Residue replacements in a nanobody modelled against an acylphosphatase

The target was an acylphosphatase from Candidatus Cloacimonadota, possibly one domain of the full protein. The site combined an aromatic helix face, the end of a second helix and the adjoining loops. All structures and binding effects described here were computed, and experiments would be needed to confirm them.

Target sequence: MRTLHIIATGIVQGVCFRYFTSYNARQFGIHGYVKNLSNGDVEIIAQGETQNLQPFLEKLKLGPPAARIDDIKIEEDPEQIEYDSFEITY

Starting nanobody sequence: EVQLVESGGGLVQTGGSLRLSCTASGSISIFNDMGWYRQVPGTQYELVAGIIDYEHIVYEDSVKGRFTISRDNAKNTLYLQMNSLKPEDTGMYYCAGLSYASGEKSWGQGTQVTVSS

The predicted pose of the binder on its target:
Amino acid sequence: MRTLHIIATGIVQGVCFRYFTSYNARQFGIHGYVKNLSNGDVEIIAQGETQNLQPFLEKLKLGPPAARIDDIKIEEDPEQIEYDSFEITY
Amino acid sequence: EVQLVESGGGLVQTGGSLRLSCTASGSISIFNDMGWYRQVPGTQYELVAGIIDYEHIVYEDSVKGRFTISRDNAKNTLYLQMNSLKPEDTGMYYCAGLSYASGEKSWGQGTQVTVSS
Repeated sequence: MRTLHIIATGIVQGVCFRYFTSYNARQFGIHGYVKNLSNGDVEIIAQGETQNLQPFLEKLKLGPPAARIDDIKIEEDPEQIEYDSFEITY
Repeated sequence: EVQLVESGGGLVQTGGSLRLSCTASGSISIFNDMGWYRQVPGTQYELVAGIIDYEHIVYEDSVKGRFTISRDNAKNTLYLQMNSLKPEDTGMYYCAGLSYASGEKSWGQGTQVTVSS
């Protein structure tokens, strides 16, 4: 069980990215959240087993059709919060 | 390099209907995700409706109940049925697709929709 803190930068808001992220998280059994940040970035918390996180991250790097992903920053999240679902938050 | 071409835009009065079509130069089935996006000049693109992984449909809140997205792989076409049109629906409408296998992203040149009051 790992928790990743992810920041996606580029053309990532208003382009289906949160829906894309939420759908793929549920398909791979990933818990956490995705939200738009005021600076135009998207923040994602992704919690799951390494074997499930890897394919989820590969999908994020593609992004939905209208997204342009300039950078994805991934760090281990030191918080010990347990998530039981994946939510789009605001 | 599959190319997408939109058609079906035009001028319509408030309350009217339009059906947009998006036809591919190759097989549309290579695209796992497809969607319709719109832009008013000077603004950011916004999602109108999308299909994720061939089957999961999403709509922007402002179009729910008025617009219907559909895809017909046999006819090689993505559709957007737009009913009860409002002046705020005016914009350039784009079809876009993503292939998971290749990472290919394709967009069309757009089709103009103008809704008069």

Numbering is sequential along each chain rather than by an antibody scheme. In the starting model, nanobody CDR2 lay against target Tyr19 and Tyr23, while CDR1 and CDR3 met at target Phe20 and Pro65. Framework Tyr37 and Leu47 hydrogen bonded to the backbone of target Val15 and Gly14, respectively. Each variant was made from the running best, initially this design, and compared with it.

The first variant carried D53G in CDR2, where Asp53 had rested against target Tyr23. The modelled interaction was essentially unchanged. Gly53 only grazed the ring, nanobody Tyr100 gained target Phe20, and contacts with target Pro65 and Tyr19 were lost elsewhere. These shifts may have offset one another.

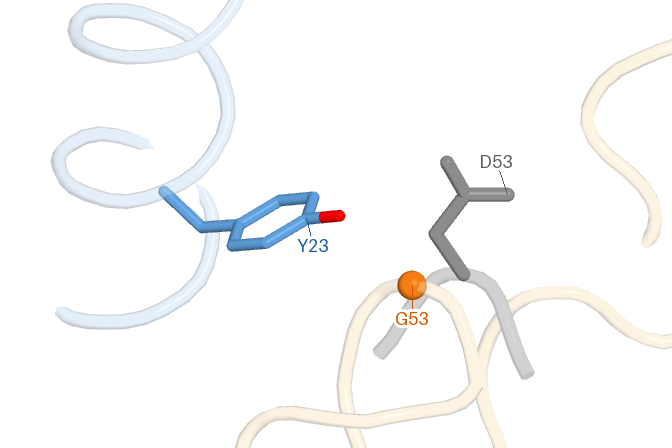
D53G beside target Tyr23, with the old side chain in gray, the new one in orange and target residues in blue. These views use one predicted model apiece and draw its polar contacts as dashes; the discussion ignores those that don't recur across predictions.

Next, Y59S in CDR2 was paired with Y100W in CDR3. Nanobody Tyr59 had brushed target Tyr19, and Tyr100 had packed against target Lys59. The pair performed on a par with the running best in silico. Ser59 formed a backbone hydrogen bond with Tyr19, while Trp100 kept the lysine contact, suggesting that either aromatic ring could serve there.

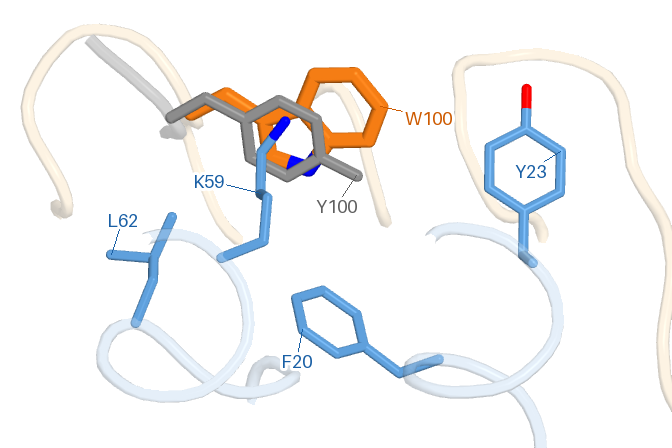
Y100W with target Phe20, Tyr23, Lys59 and Leu62.

D33F in CDR1 was combined with G97F in CDR3. Asp33 had contacted target Phe20 and Pro65, and Gly97 had skimmed Pro65. The modelled interaction stayed about level, so the starting design remained the running best. Phe33 kept only Pro65, and Phe97 added no real packing. Framework Gln44 gained target Ile11 and Gln13, but nanobody Lys105 lost its hydrogen bond to target Ala67, among other changes that possibly cancelled out.

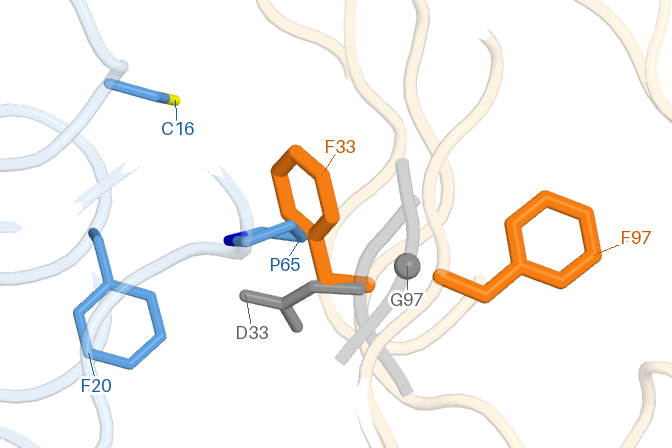
D33F and G97F with target Cys16, Phe20 and Pro65.

Another variant joined I30S to D33F, both in CDR1. Ile30 had no stable target contact, whereas Asp33 lay against target Phe20 and Pro65. This variant outperformed the starting design in silico and became the running best. Ser30 stayed clear of the target, and Phe33 packed on target Cys16 and Pro65. Nanobody Tyr37 gained Pro65, Tyr100 gained Phe20 and Gln44 bonded to the target Gln13 backbone, although some packing on target Tyr19 was lost. An aromatic ring plausibly suited this nonpolar patch, but neither replacement was tested alone.

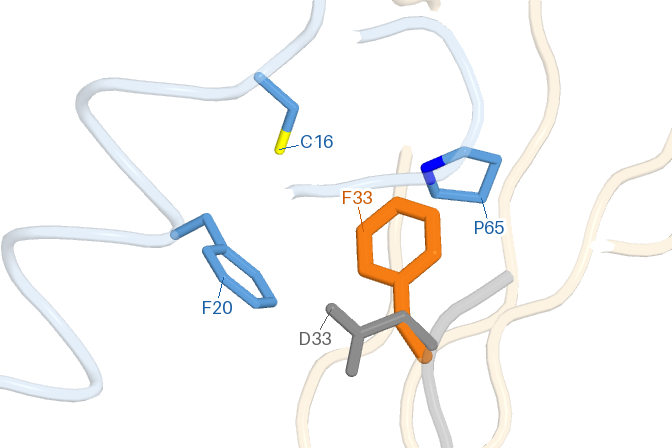
D33F with target Cys16, Phe20 and Pro65.

F33R then put arginine in place of the ring that touched target Cys16 and Pro65. The modelled interaction became much weaker. No reliable binding arrangement emerged, perhaps because a long, charged side chain fitted poorly against those residues.

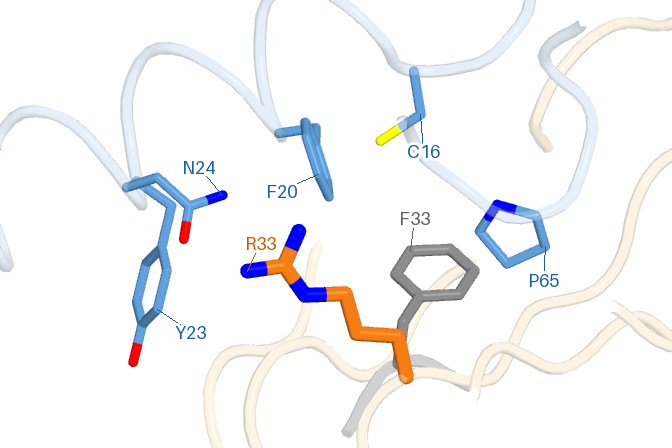
F33R with target Cys16, Phe20, Tyr23, Asn24 and Pro65.

K105W altered the CDR3 lysine that hydrogen bonded to the backbone of target Leu62, Pro64 and Ala67 and packed on Pro65. It underperformed by a wide margin in silico and could not be placed with confidence. A lysine amino group can donate to several carbonyl oxygens at once, which a bulky indole probably could not reproduce.

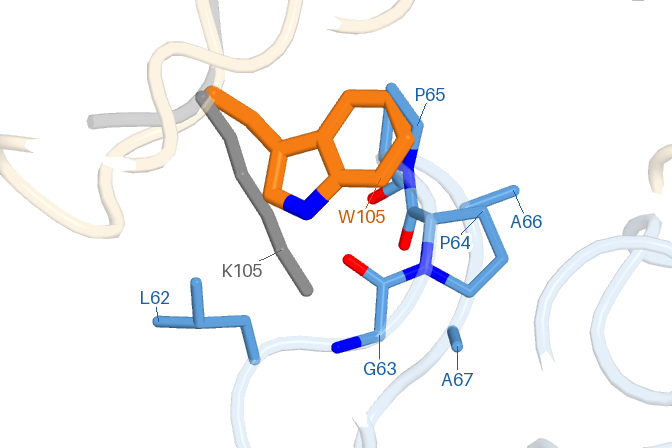
K105W, overlaid on the earlier design's pose, with target Leu62 through Ala67.

With L98S, serine replaced the CDR3 leucine lying against target Phe20 and Pro65. The modelled interaction weakened sharply, and the position of the nanobody became uncertain. The small, polar side chain presumably left a gap between the two rings.

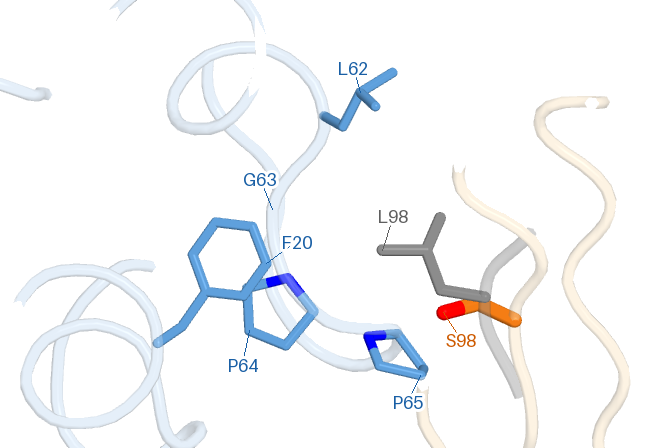
L98S with target Phe20 and Leu62 through Pro65.

V58Y enlarged a CDR2 residue that packed on target Tyr19. This variant underperformed in silico. Tyr58 reached target Cys16 as well as Tyr19, and nanobody Ile52 and Tyr100 gained contacts. However, Phe33 lost Cys16, and Leu47 lost its backbone hydrogen bond with target Gly14. The larger ring may have displaced interactions worth more than those it added.

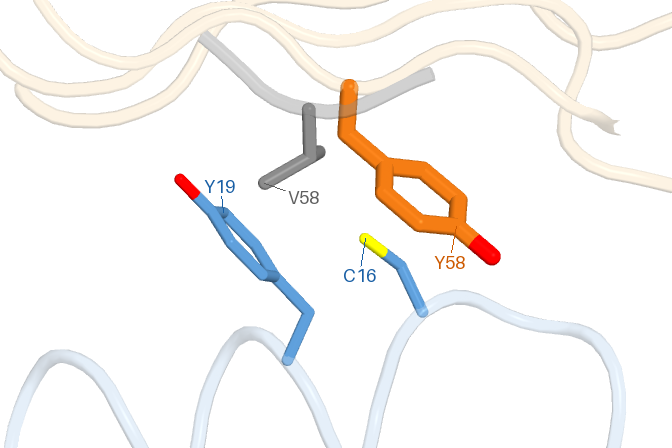
V58Y with target Cys16 and Tyr19.

L98P returned to the leucine that contacted target Phe20 and Pro65. The variant fell far below the running best in silico and yielded no dependable model of the complex. Proline is largely nonpolar, but it lacks the reach of leucine and may also have distorted the CDR3 backbone.

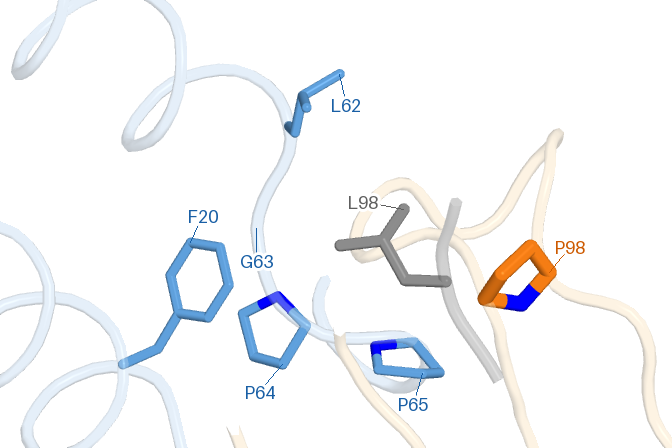
L98P, overlaid on the earlier design's pose, with target Phe20 and Leu62 through Pro65.

L98V and K105M together changed the leucine on target Phe20 and Pro65 and the lysine bonded to the target's Leu62 to Ala67 stretch. The modelled interaction was far weaker, with no convincing placement. Valine is shorter than leucine and methionine lacks the amino group of lysine, so either could have been responsible.

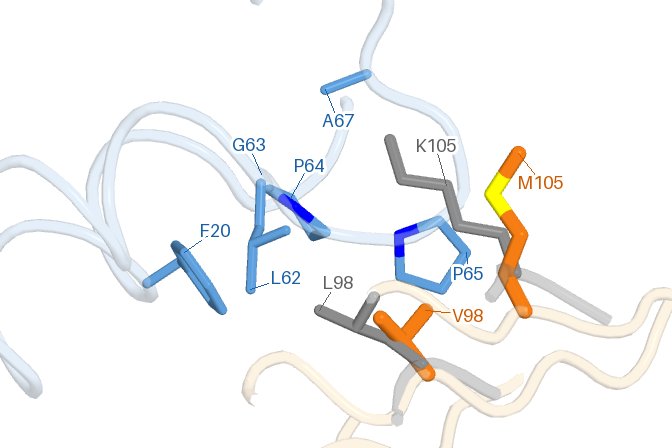
L98V and K105M, overlaid on the earlier design's pose, with target Phe20, Leu62 through Pro65, and Ala67.

F33Y added a hydroxyl to the nanobody ring that sat on target Cys16 and Pro65. It underperformed severely in silico, leaving the binding arrangement unresolved. The patch may have offered neither room nor a hydrogen bond partner for the extra group.

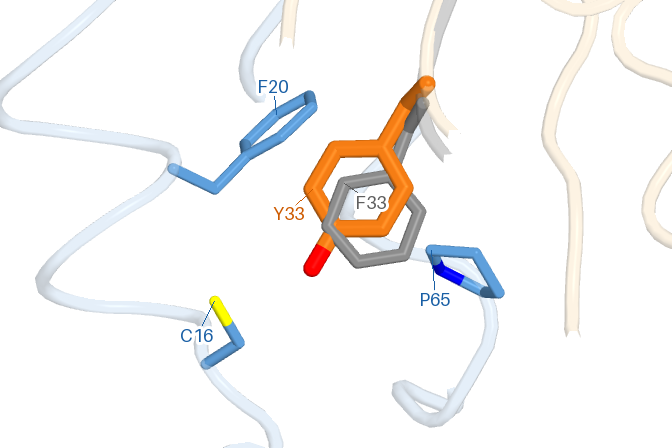
F33Y with target Cys16, Phe20 and Pro65.

Y59Q in CDR2 accompanied G103R in CDR3. Nanobody Tyr59 and Gly103 had only brushed target Tyr19 and Leu62, respectively. There was no appreciable change in the modelled interaction, and the pair was not kept. Gln59 remained marginal, and Arg103 merely grazed target Glu58 and Leu62, which was consistent with both lying at the rim.

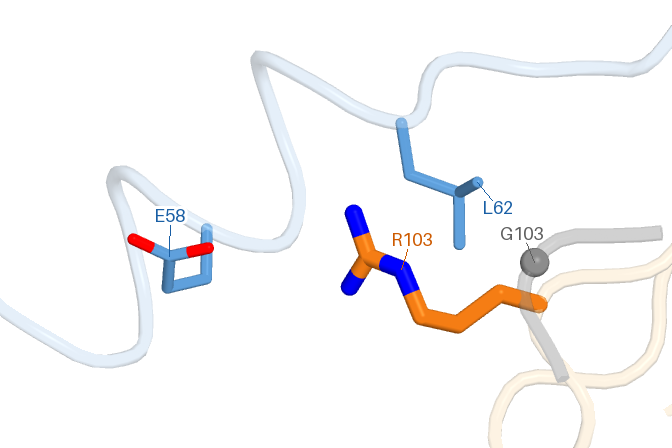
G103R with target Glu58 and Leu62.

G103K placed lysine at the same CDR3 position, where glycine had made only glancing contact with target Leu62. The modelled interaction grew stronger, and this variant became the running best. Lys103 also touched Leu62 only lightly, so the contacts did not explain the gain.

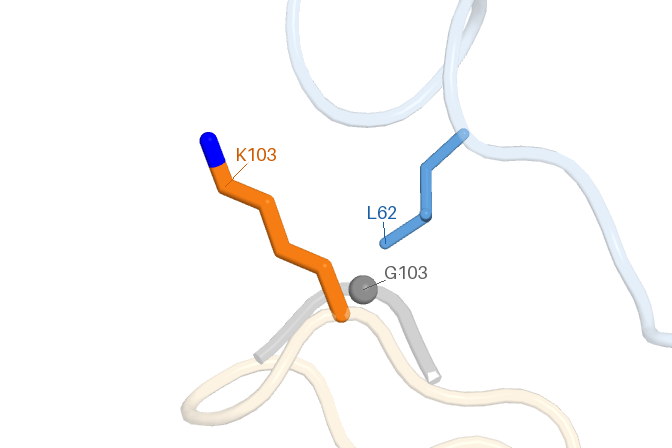
G103K beside target Leu62.

K103I exchanged that lysine, at the edge of target Leu62, for a branched hydrophobic residue. The variant underperformed the running best in silico. Ile103 packed no more closely, and nanobody Tyr37 lost target Pro65, hinting at an indirect effect on how the nanobody sat.

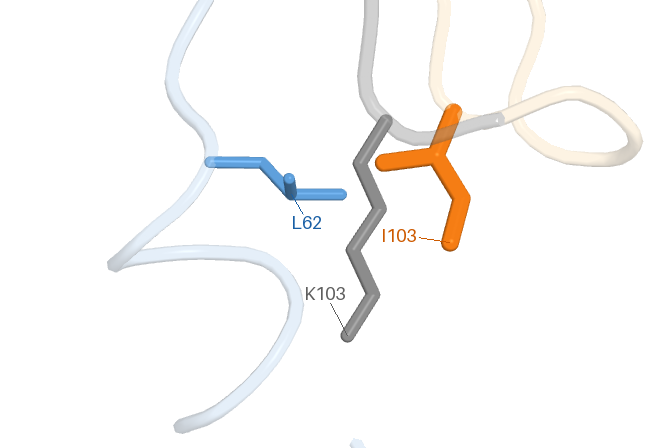
K103I beside target Leu62.

D53G was then tested in the current design, where nanobody Asp53 both packed on target Tyr23 and hydrogen bonded to it. The variant outperformed in silico and took over as the running best. Gly53 scarcely reached Tyr23, but nanobody Tyr100 bonded to target Asn24, and Lys103 took over packing on target Leu62 from Leu98 and Tyr100. Removing the side chain may have let the loops resettle. Because the same replacement had been neutral earlier, its benefit apparently depended on the intervening changes.

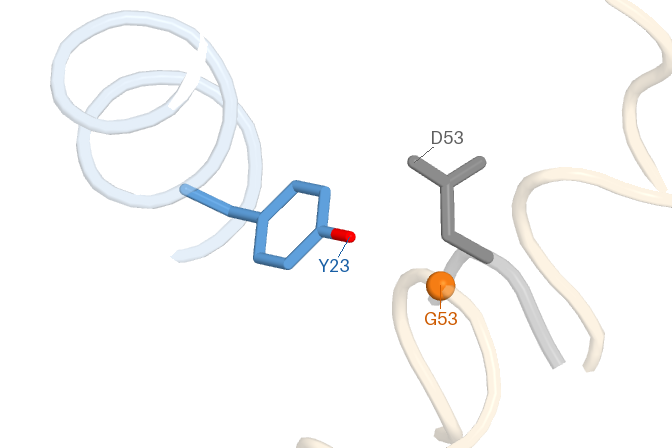
D53G beside target Tyr23.

F33I and K105R replaced the ring on target Cys16 and Pro65 and the lysine bonded to the backbone of target Leu62, Pro64 and Ala67. The modelled interaction weakened greatly, and no trustworthy arrangement was found. Nonpolar character at nanobody position 33 and positive charge at 105 were both preserved, which pointed to side chain shape, although the two effects could not be separated.

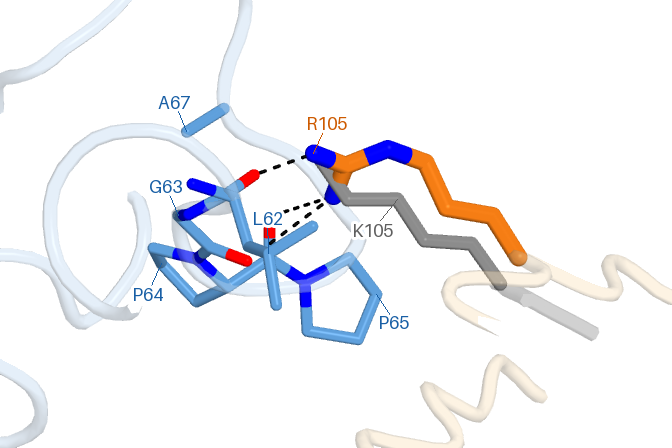
K105R with target Leu62 through Pro65, and Ala67.

F33Q substituted an amide for the nanobody ring contacting target Cys16 and Pro65. It underperformed heavily in silico. Gln33 only skimmed target Cys16, Phe20, Pro64 and Pro65. Although nanobody Leu98 regained target Leu62, Tyr37 lost its Val15 hydrogen bond and Pro65 packing, and Leu47 lost Val15. Phe33 therefore seemed to support the neighboring framework contacts.

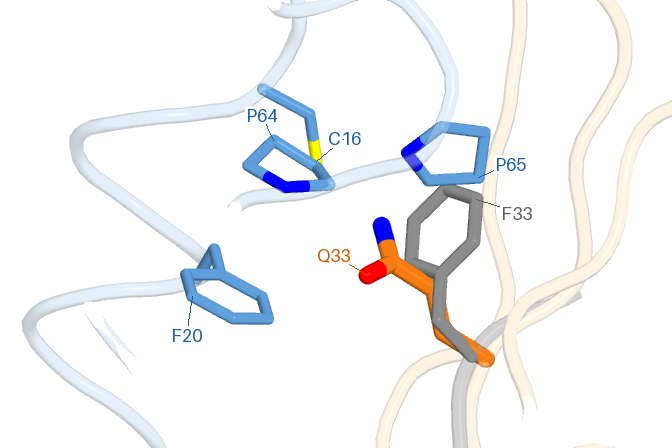
F33Q with target Cys16, Phe20, Pro64 and Pro65.

The best design overall carried I30S, D33F, D53G and G103K. It far outperformed the starting nanobody in silico, and its interface was predicted with moderate confidence.

Final nanobody sequence: EVQLVESGGGLVQTGGSLRLSCTASGSISSFNFMGWYRQVPGTQYELVAGIIGYEHIVYEDSVKGRFTISRDNAKNTLYLQMNSLKPEDTGMYYCAGLSYASKEKSWGQGTQVTVSS

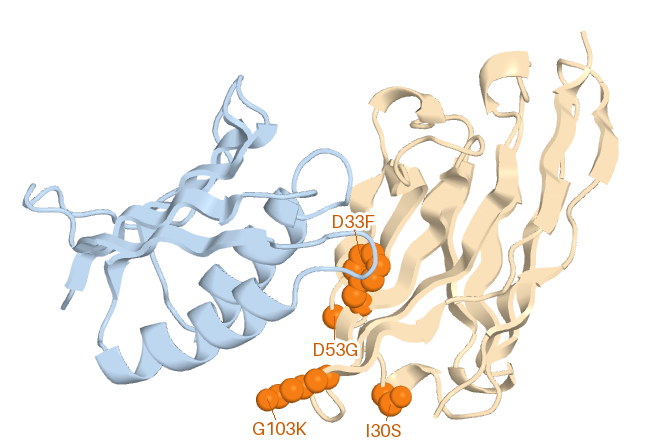
The final complex, with the target in pale blue, the nanobody in pale orange and side chains that differ from the start as orange spheres.

For this target, the predictions favored close, largely nonpolar packing around Pro65, supplied by nanobody Phe33, Tyr37, Ala96, Leu98 and Trp107. They also favored hydrogen bonds to the target's loop backbones, from nanobody Lys105 on one side and Tyr37, Gln44 and Leu47 on the other. Nanobody Ile52, His56 and Val58 covered target Tyr19 and Tyr23, and an aromatic residue at position 100 spanned target Phe20 and Lys59. At the rim, lysine was preferred at nanobody position 103, and glycine at 53 once the other replacements were present.

The predictions argued against arginine, tyrosine or glutamine in place of nanobody Phe33, serine or proline in place of Leu98, tyrosine at 58 and isoleucine at 103. They also favored leaving Lys105 intact, since every variant that changed it had a much weaker modelled interaction, although only tryptophan was tested there alone.